Mutating a nanobody against a reverse transcriptase zinc-binding domain-containing protein

The target is a reverse transcriptase zinc-binding domain-containing protein from Physalacriaceae, possibly just one domain of it.

Target sequence: MLLPFYDQHAPPEHPYLRASSAYSALVQLYARSDQLDTTYTRFRRFGNVSPMCISGCDALETVHHVFVSCPAYNAFRQHATQILITETSRILDSAEVPLLICRSFLQVVRRLFEDGPNWPQSLSRFYLGLTPPLPALTGSTGAKTSRLLVRIAHTWHTSCIRLAGRIWAEYRRTVRPAPSKKKTNVVAIDLPSFLSPLLLS

Starting nanobody, numbered sequentially along the chain: QVQLVESGGGLVQPGGSLRLSCVASGFTFSYYLLNWFRQAPGKEREFVAGVFSGEGLTYYADSVKGRFTVSRDDAKNTVYLQMNSLKPEDTGVYYCKRYDDDLKRSLWGQGTQVTVSS

Predicted structure:
């Protein structure tokens, strides 16, 4: 039974946002349908493996841990954060928004890939292609304000998708796919395993 | 009356270094978003690097990351652009831009020429 993911987590309201690769798009599909596989999910199904992070963290290796918390991917998150700060700052500068508005956006973006108060329940969901709520722009629904919000939402969404794909690709590179045997040479495919090497070109 | 003045440009060989300054005068608020742009002959101005003073955030175009560094001296109302490992494609007029909340418009400096040539 599929999770009701798509009924509860609608796509961003800016539908022209797109994954930069087929791999990133497939990672989004699997993340949103709760079909990504980690040591924790394998432990719950089989019980014959450790549920702990394969990188040696003192933490359960949930999907959330891999994308948001695991120190093994800190450099990926930090790099993506710097790119996003740069892109958001350029958008804000070109739109000549008041400096308090700039501060509001930049305070959110610098922590976008971490748990924190800008996220509902203080839990980052960037790997689902979601973004935190955009800071309010008081009183305006004009075309200029709408275009600004659309540009920023698109930029943040694109960065979320790209980072999620990069982290998952690195995670899959460190985790071996299930072995194939003679009796299973018809198809012995773990769905996540086909995402890694063929789509990262 | 607010003004931005760039200085520190010049002629330098490839691989060399320059430090540009953007001095602000007439500003009463030290909280700012200041960006460096450059313009090569026949090209549009392009973003180079910037700083948001309130959070101490610096950010860079991909073409200059690792080679250029933005720093601040708020006591002197000055923002610096340290340019290392200069390349011929860095040649152009460098401008600083700062949005003024009171005037509700951007202010530009006059520009300073940087030429990287052997």
């Amino acid at each position: 039974m599929l999770l009701p993911f798509y009924d509860q987590h609608a796509p961003p309201e800016h539908p022209y946002l797109r994954a930069s690769s087929a791999y990133s798009a497939l990672v989004q599909l699997y993340a949103r349908s709760d079909q990504l596989d980690t040591t924790y999910t394998r432990f719950r199904r089989f019980g014959n493996v450790s549920p702990m992070c394969i990188s040696g963290c003192d933490a359960l290796e949930t999907v959330h841990h891999v994308f948001v918390s695991c120190p093994a991917y800190n450099a990926f998150r930090q790099h993506a954060t710097q790119i996003l700060i740069t892109e958001t700052s350029r958008i804000l500068d070109s739109a000549e928004v008041p400096l308090l508005i700039c501060r509001s956006f930049l305070q959110v973006v610098r922590r976008l890939f971490e748990d924190g108060p800008n996220w509902p329940q203080s839990l980052s969901r960037f790997y689902l292609g979601l973004t935190p709520p955009l800071p309010a722009l008081t009183g305006s629904t004009g075309a200029k304000t709408s275009r600004l919000l659309v540009r920023i939402a698109h930029t943040w969404h694109t960065s979320c998708i790209r980072l999620a794909g990069r982290i998952w690709a690195e995670y899959r590179r460190t985790v071996r796919p299930a072995p194939s045997k003679k009796k299973t040479n018809v198809v012995a495919i773990d769905l996540p395993s086909f995402l890694s090497p063929l789509l990262l070109s | 009356q607010v003004q931005l003045v760039e200085s520190g440009g010049g002629l330098v060989q490839p691989g060399g270094s320059l430090r540009l300054s953007c001095v602000a005068s007439g500003f009463t608020f030290s909280y700012y978003l200041l960006n460096w742009f450059r313009q090569a002959p026949g090209k549009e101005r392009e973003f180079v690097a910037g700083v948001f003073s309130g959070e101490g955030l610096t950010y860079y175009a991909d073409s200059v990351k690792g080679r250029f560094t933005v720093s601040r001296d708020d006591a002197k109302n000055t923002v610096y652009l340290q340019m290392n490992s200069l390349k011929p494609e860095d040649t152009g007029v460098y401008y600083c831009k700062r949005y003024d909340d009171d005037l509700k418009r951007s202010l530009w400096g006059q520009g300073t020429q940087v030429t990287v040539s052997s």

All structures here are computed, and each mutation's effect is inferred from the predicted interface rather than measured.

1. Together, K97H, Y99K and D101Y in the nanobody's CDR3 push predicted binding sharply downward. In the starting design, Lys97 forms a salt bridge with target Asp93, Tyr99 rests against target Glu96, and Asp101 hydrogen-bonds to the backbone of target Leu99. Histidine is mostly uncharged and may not sustain the salt bridge, but the mutant has no reliable pose in which to check this.

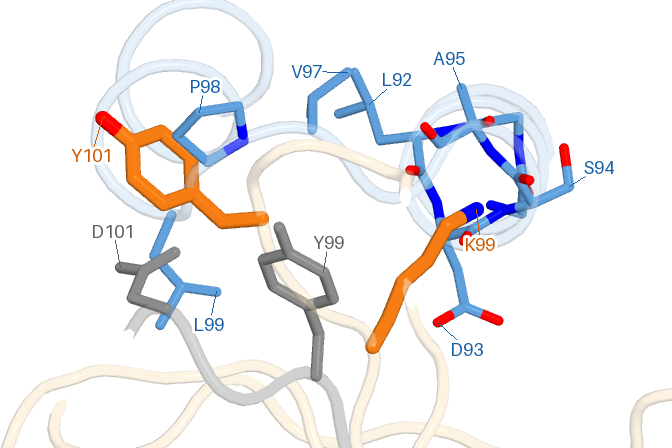
D101Y and Y99K laid onto the earlier pose near target Asp93, Val97 and Leu99, with old side chains gray, new ones orange and target residues blue. Dashes in these pictures mark polar contacts in a single prediction; only those that persist from model to model count as bonds in the text.

2. The effect of L57F on predicted binding is negative. The incumbent's Leu57, in CDR2, lies against Leu106 and Arg110 on a target helix. Phenylalanine keeps the hydrophobic character while adding bulk, yet its placement is uncertain and the contacts do not explain the loss.

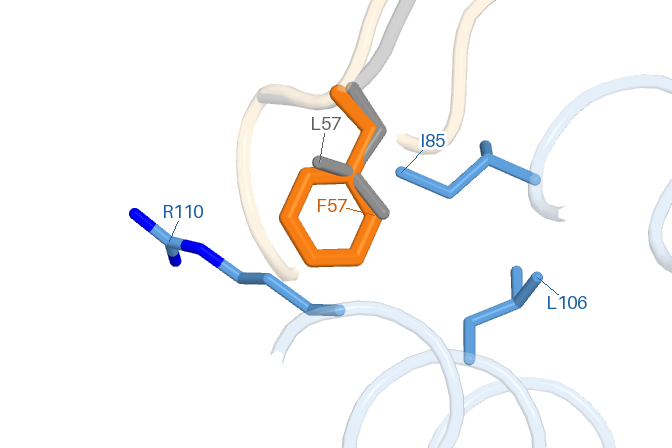
L57F beside target Ile85, Leu106 and Arg110.

3. The Y99R mutant, modelled with the target, is seemingly a much weaker binder. It gives up the tyrosine ring that meets target Glu96. A positive charge looks reasonable near this acidic residue, but no dependable complex emerges, so complementary charge alone appears insufficient.

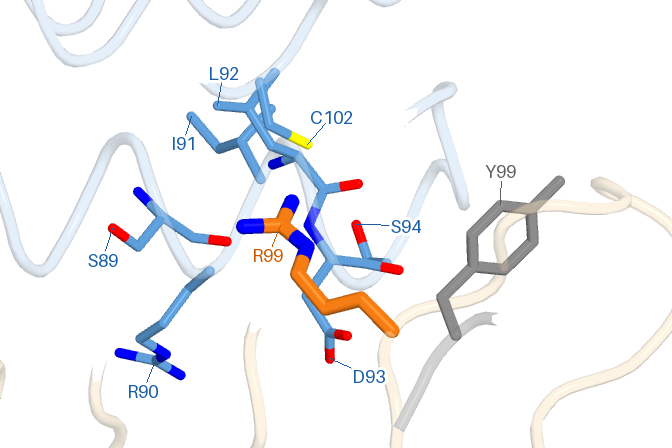
Y99R overlaid on the earlier pose near target Leu92, Asp93 and Ser94.

4. With L33W, E55A and D101L, predicted binding deteriorates greatly versus the incumbent. Leu33 in CDR1 sits against target Asp93, where tryptophan may be too large. Alanine cannot reproduce the salt bridges from Glu55 in CDR2 to target Arg103 and Arg110, and leucine lacks the hydrogen-bonding side chain of Asp101. The pose is unresolved, and any of these mutations could be responsible.

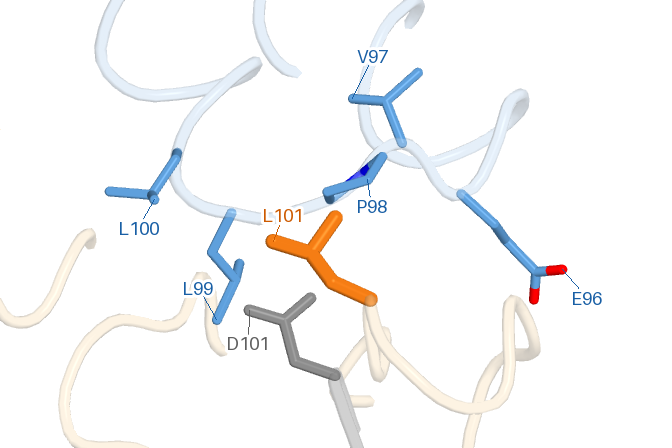
D101L placed on the earlier pose beside the target stretch from Glu96 to Leu100.

5. Basically, Y31F, Y59F and Y99R push predicted binding upward, making this mutant the incumbent. Phe31 in CDR1 keeps tyrosine's contacts with target Leu99 and Leu100 and also reaches Arg103. Phe59 in CDR2 still covers target Ile85, Thr86 and Ser89. Arg99 stays against target Glu96 while adding a salt bridge to Asp93 and a hydrogen bond to the Val97 backbone. Elsewhere, Phe52 leaves target Cys102, and Lys97 packs less against target Asp93. Since Y99R alone fares badly, its value seems to depend on one or both phenylalanines, whose missing hydroxyls may ease packing.

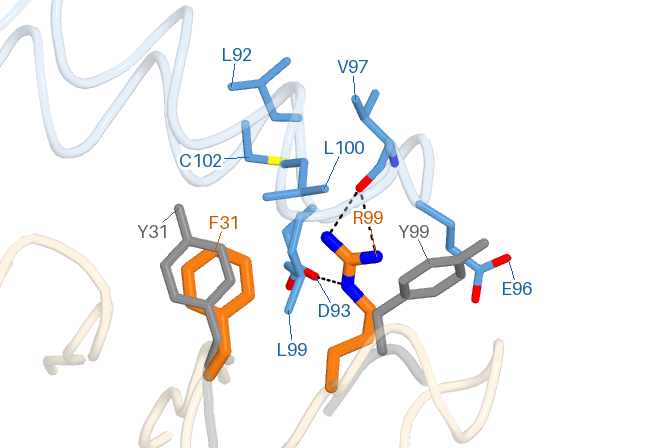
Y99R and Y31F with target Asp93, Glu96, Val97, Leu99 and Leu100.

6. The predicted effect of L57Q is strongly negative. Leu57 makes a hydrophobic contact with target Leu106, and glutamine puts a polar amide in its place. No trustworthy pose results, but this single mutation suggests that the site prefers a nonpolar partner.

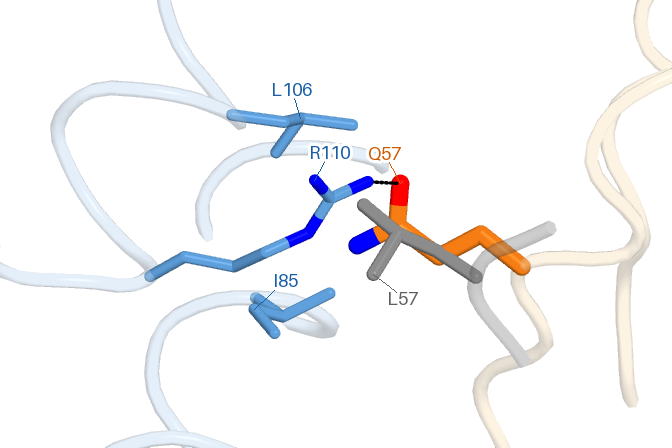
L57Q next to target Ile85, Leu106 and Arg110.

7. The mutant carrying L33M, F52T and S106Y looks like a far weaker binder in the model. In the incumbent, Leu33 meets target Asp93, Phe52 in CDR2 spans target Leu99, Arg103 and Leu106, and Ser106 in CDR3 only grazes target Glu96. Shrinking the ring to threonine plausibly removes much of that packing, though without a settled pose the other mutations remain suspects.

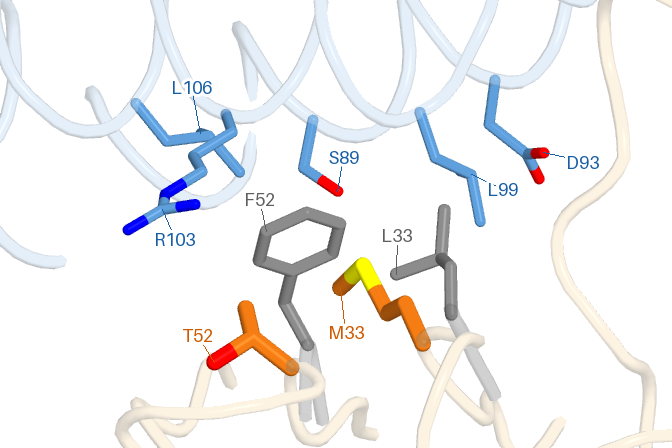
L33M and F52T superposed on the earlier pose near target Asp93, Leu99, Arg103 and Leu106.

8. After E55W, R99D and D101L, computed binding falls far below the incumbent's. Aspartate puts a negative charge where Arg99 pairs with target Asp93 and adjoins Glu96, so repulsion is likely. The mutant also forfeits the salt bridges of Glu55 and the hydrogen bond of Asp101. It docks too uncertainly for these costs to be separated.

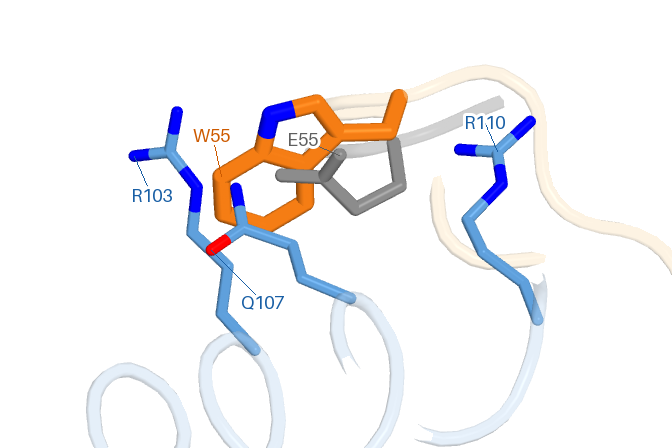
E55W set onto the earlier pose beside target Arg103, Gln107 and Arg110.

9. F31W, L33Y and F59Y drive predicted binding steeply downward. Each enlarges a contacting side chain: Phe31 at target Leu99, Leu100 and Arg103, Leu33 at target Asp93, and Phe59 at target Ile85, Thr86 and Ser89. Tyr59 is accommodated in the starting design, so crowding in CDR1 is a reasonable guess, although no credible pose supports it.

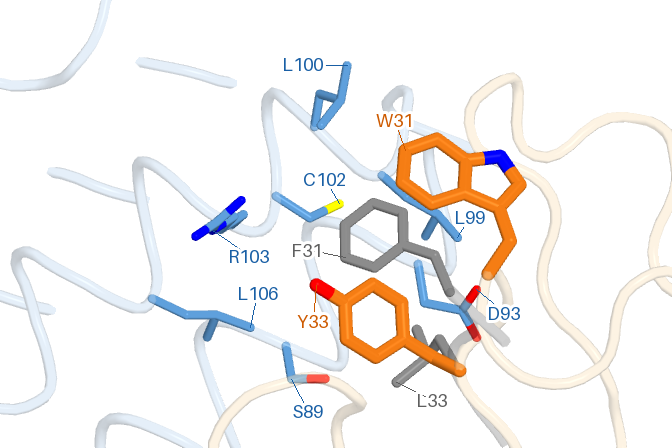
F31W and L33Y laid over the earlier pose near target Asp93, Leu99, Leu100 and Arg103.

10. The effect of E55L on predicted binding is positive, and the mutation is carried forward. Glu55's salt bridges to target Arg103 and Arg110 disappear, as does its hydrogen bond to Gln107. Leucine still lies along target Arg103 and Gln107 and adds Leu106, while the nanobody's Leu33 gains target Leu99. Exposed salt bridges compete with water, so here hydrophobic packing may be worth more.

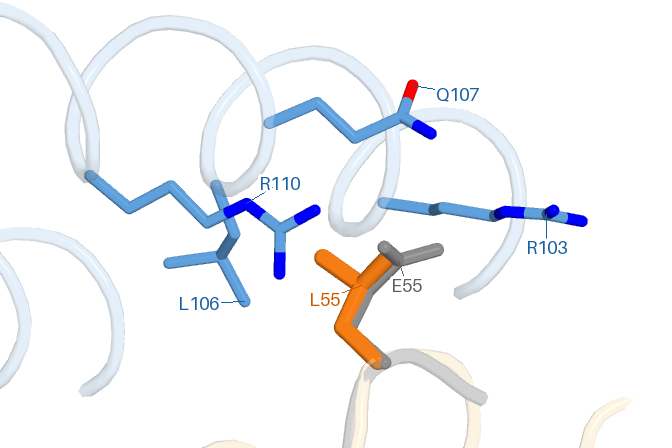
E55L among target Arg103, Leu106, Gln107 and Arg110.

11. Modelled in complex, the L33M, L55E and R105G mutant appears to bind much more weakly, with no convincing pose. Restoring glutamate undoes the previous gain, and methionine disturbs a position touching target Asp93 and Leu99. Arg105 has no stable target contact, though glycine could loosen CDR3. Earlier incumbents dock well with Glu55, so the other mutations probably contribute.

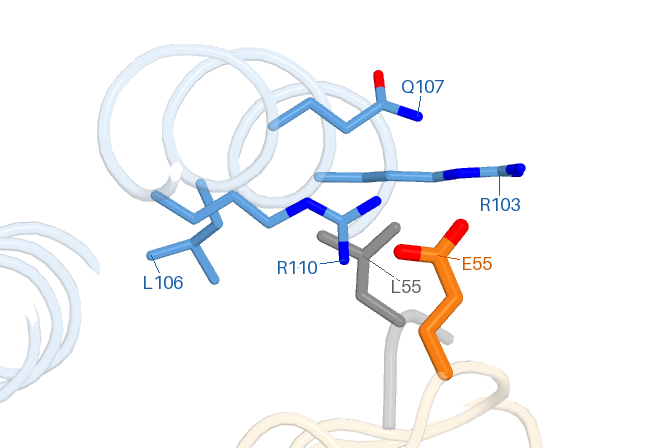
L55E mapped onto the earlier pose near target Arg103, Leu106, Gln107 and Arg110.

12. With N35R, L57M and K97N, predicted binding worsens greatly. Asn35 in CDR1 hydrogen-bonds to target Asp93 and Lys97 forms a salt bridge with it, while Leu57 touches target Ile85 and Leu106. The mutant moves the positive charge to position 35, where a long arginine may not fit. Its pose is too uncertain to tell.

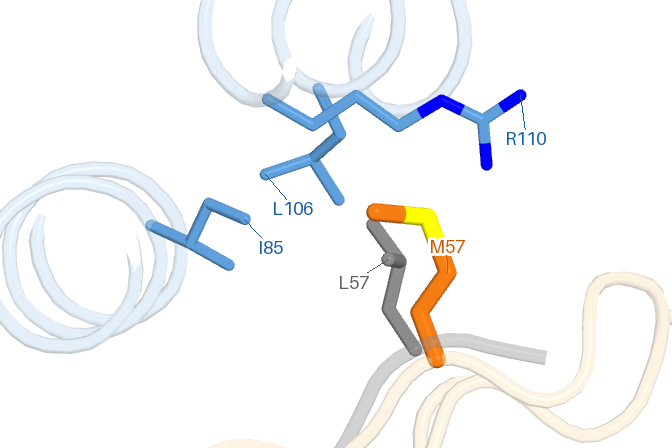
L57M overlaid on the earlier pose by target Ile85, Leu106 and Arg110.

13. L33P, L57Y and F59G send predicted binding a long way down. Proline may distort the backbone where Leu33 meets target Asp93 and Leu99. Tyrosine brings a hydroxyl toward target Ile85 and Leu106, and glycine removes the ring covering target Ile85, Thr86 and Ser89. The model cannot place this mutant reliably, so each explanation is tentative.

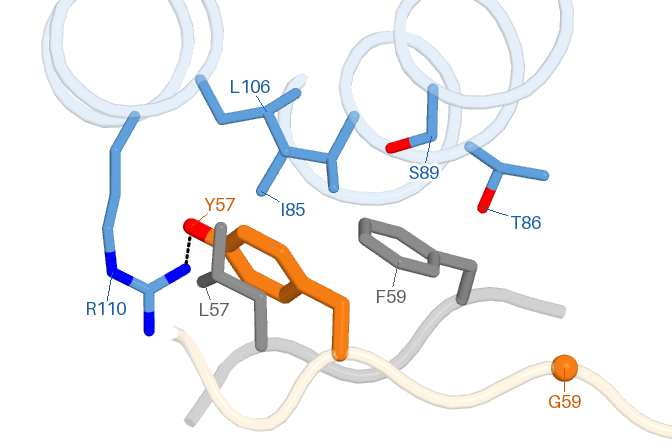
L57Y and F59G with target Ile85, Thr86, Ser89, Leu106 and Arg110.

14. The combined effect of F29S, L55E and L57F on predicted binding is positive, giving a new incumbent. Position 29 in CDR1 makes no lasting target contact before or after. Glu55 gives up target Leu106, stays against Arg103 and regains its hydrogen bond to Gln107. Phe57 keeps target Ile85 and Leu106 and extends to Gln107 and Arg110. Framework Phe37 gains target Arg90, and Phe59 gains target Leu106. The larger ring may supply the packing that Leu55 provided, but L57F alone lowers predicted binding in the starting design, so any benefit depends on context.

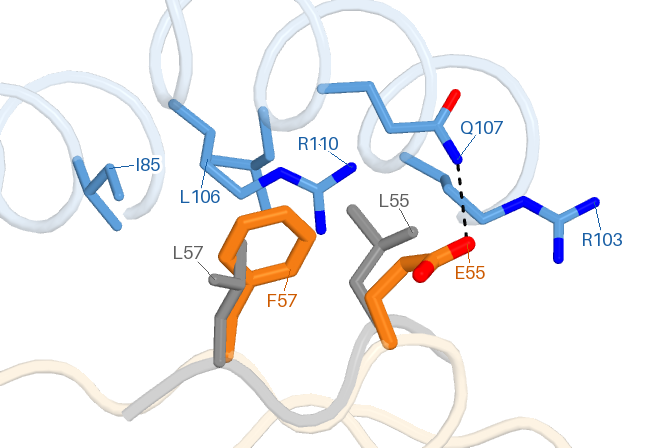
L55E and L57F beside target Ile85, Arg103, Leu106, Gln107 and Arg110.

15. The F31W, Y32I and K104L mutant is, by prediction, a far weaker binder and has no well-defined pose. Tyr32 only brushes target Leu99, and Lys104 in CDR3 has no regular target partner. Phe31, however, fits against target Leu99, Leu100 and Arg103. Both mutants containing Trp31 fare badly, which suggests limited room, though neither isolates it.

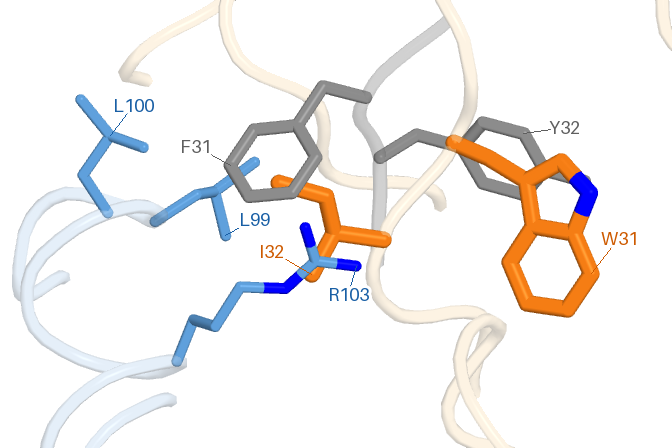
F31W and Y32I near target Leu99, Leu100 and Arg103.

16. With F31V, N35S and F57W, predicted binding deteriorates versus the incumbent. Val31 scarcely reaches target Leu99 and loses Leu100 and Arg103, while Ser35 no longer hydrogen-bonds to target Asp93. Trp57 trades target Ile85 for Arg103, keeping Leu106, Gln107 and Arg110, and Glu55 loses its hydrogen bond to target Gln107. The shorter side chains seem to leave gaps that the larger ring does not make up for.

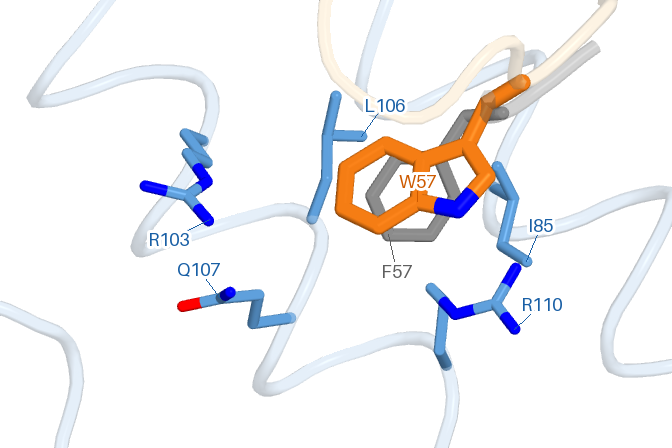
F57W with target Ile85, Arg103, Leu106, Gln107 and Arg110.

The best design overall is mutant 14, which is predicted to bind far better than the start. It carries F29S, Y31F, L57F, Y59F and Y99R, with position 55 back to glutamate.

Final sequence: QVQLVESGGGLVQPGGSLRLSCVASGFTSSFYLLNWFRQAPGKEREFVAGVFSGEGFTFYADSVKGRFTVSRDDAKNTVYLQMNSLKPEDTGVYYCKRRDDDLKRSLWGQGTQVTVSS

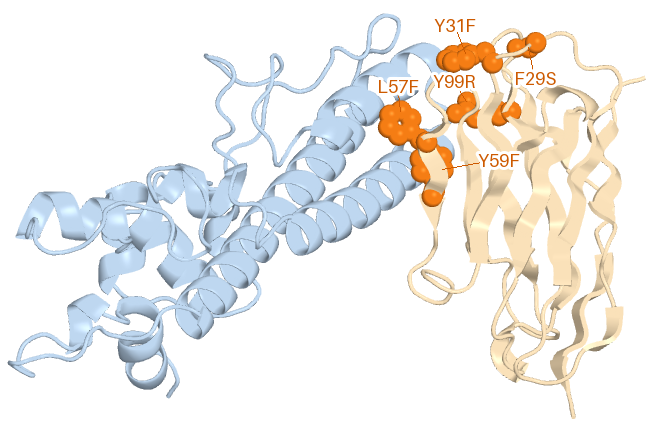
The final complex, with the target pale blue, the nanobody pale orange and side chains that differ from the start as orange spheres.

The predictions favor broad aromatic packing on the target's helices. The nanobody's Phe31 and Phe52 cover the patch formed by target Leu99, Leu100, Arg103 and Leu106. Phe57 and Phe59 bridge target Ile85 and Leu106, and framework Phe37 and Phe47 meet target Arg90. Position 55 accepts leucine for packing or, beside Phe57, glutamate for hydrogen bonding to target Gln107.

The polar anchor is target Asp93. The favored arrangement surrounds it with Leu33, a hydrogen bond from Asn35 and positive charges from Lys97 and Arg99, the last succeeding only alongside Phe31 and Phe59.

The predictions argue against glutamine at position 57. Less certainly, since these mutations come in groups, they disfavor a negative charge at 99, replacing Leu33, Asn35 or Lys97, tryptophan at 31, and small side chains at 31, 52 or 59. Judge each mutation in context, because Y99R and L57F both lower predicted binding alone yet belong to the best design.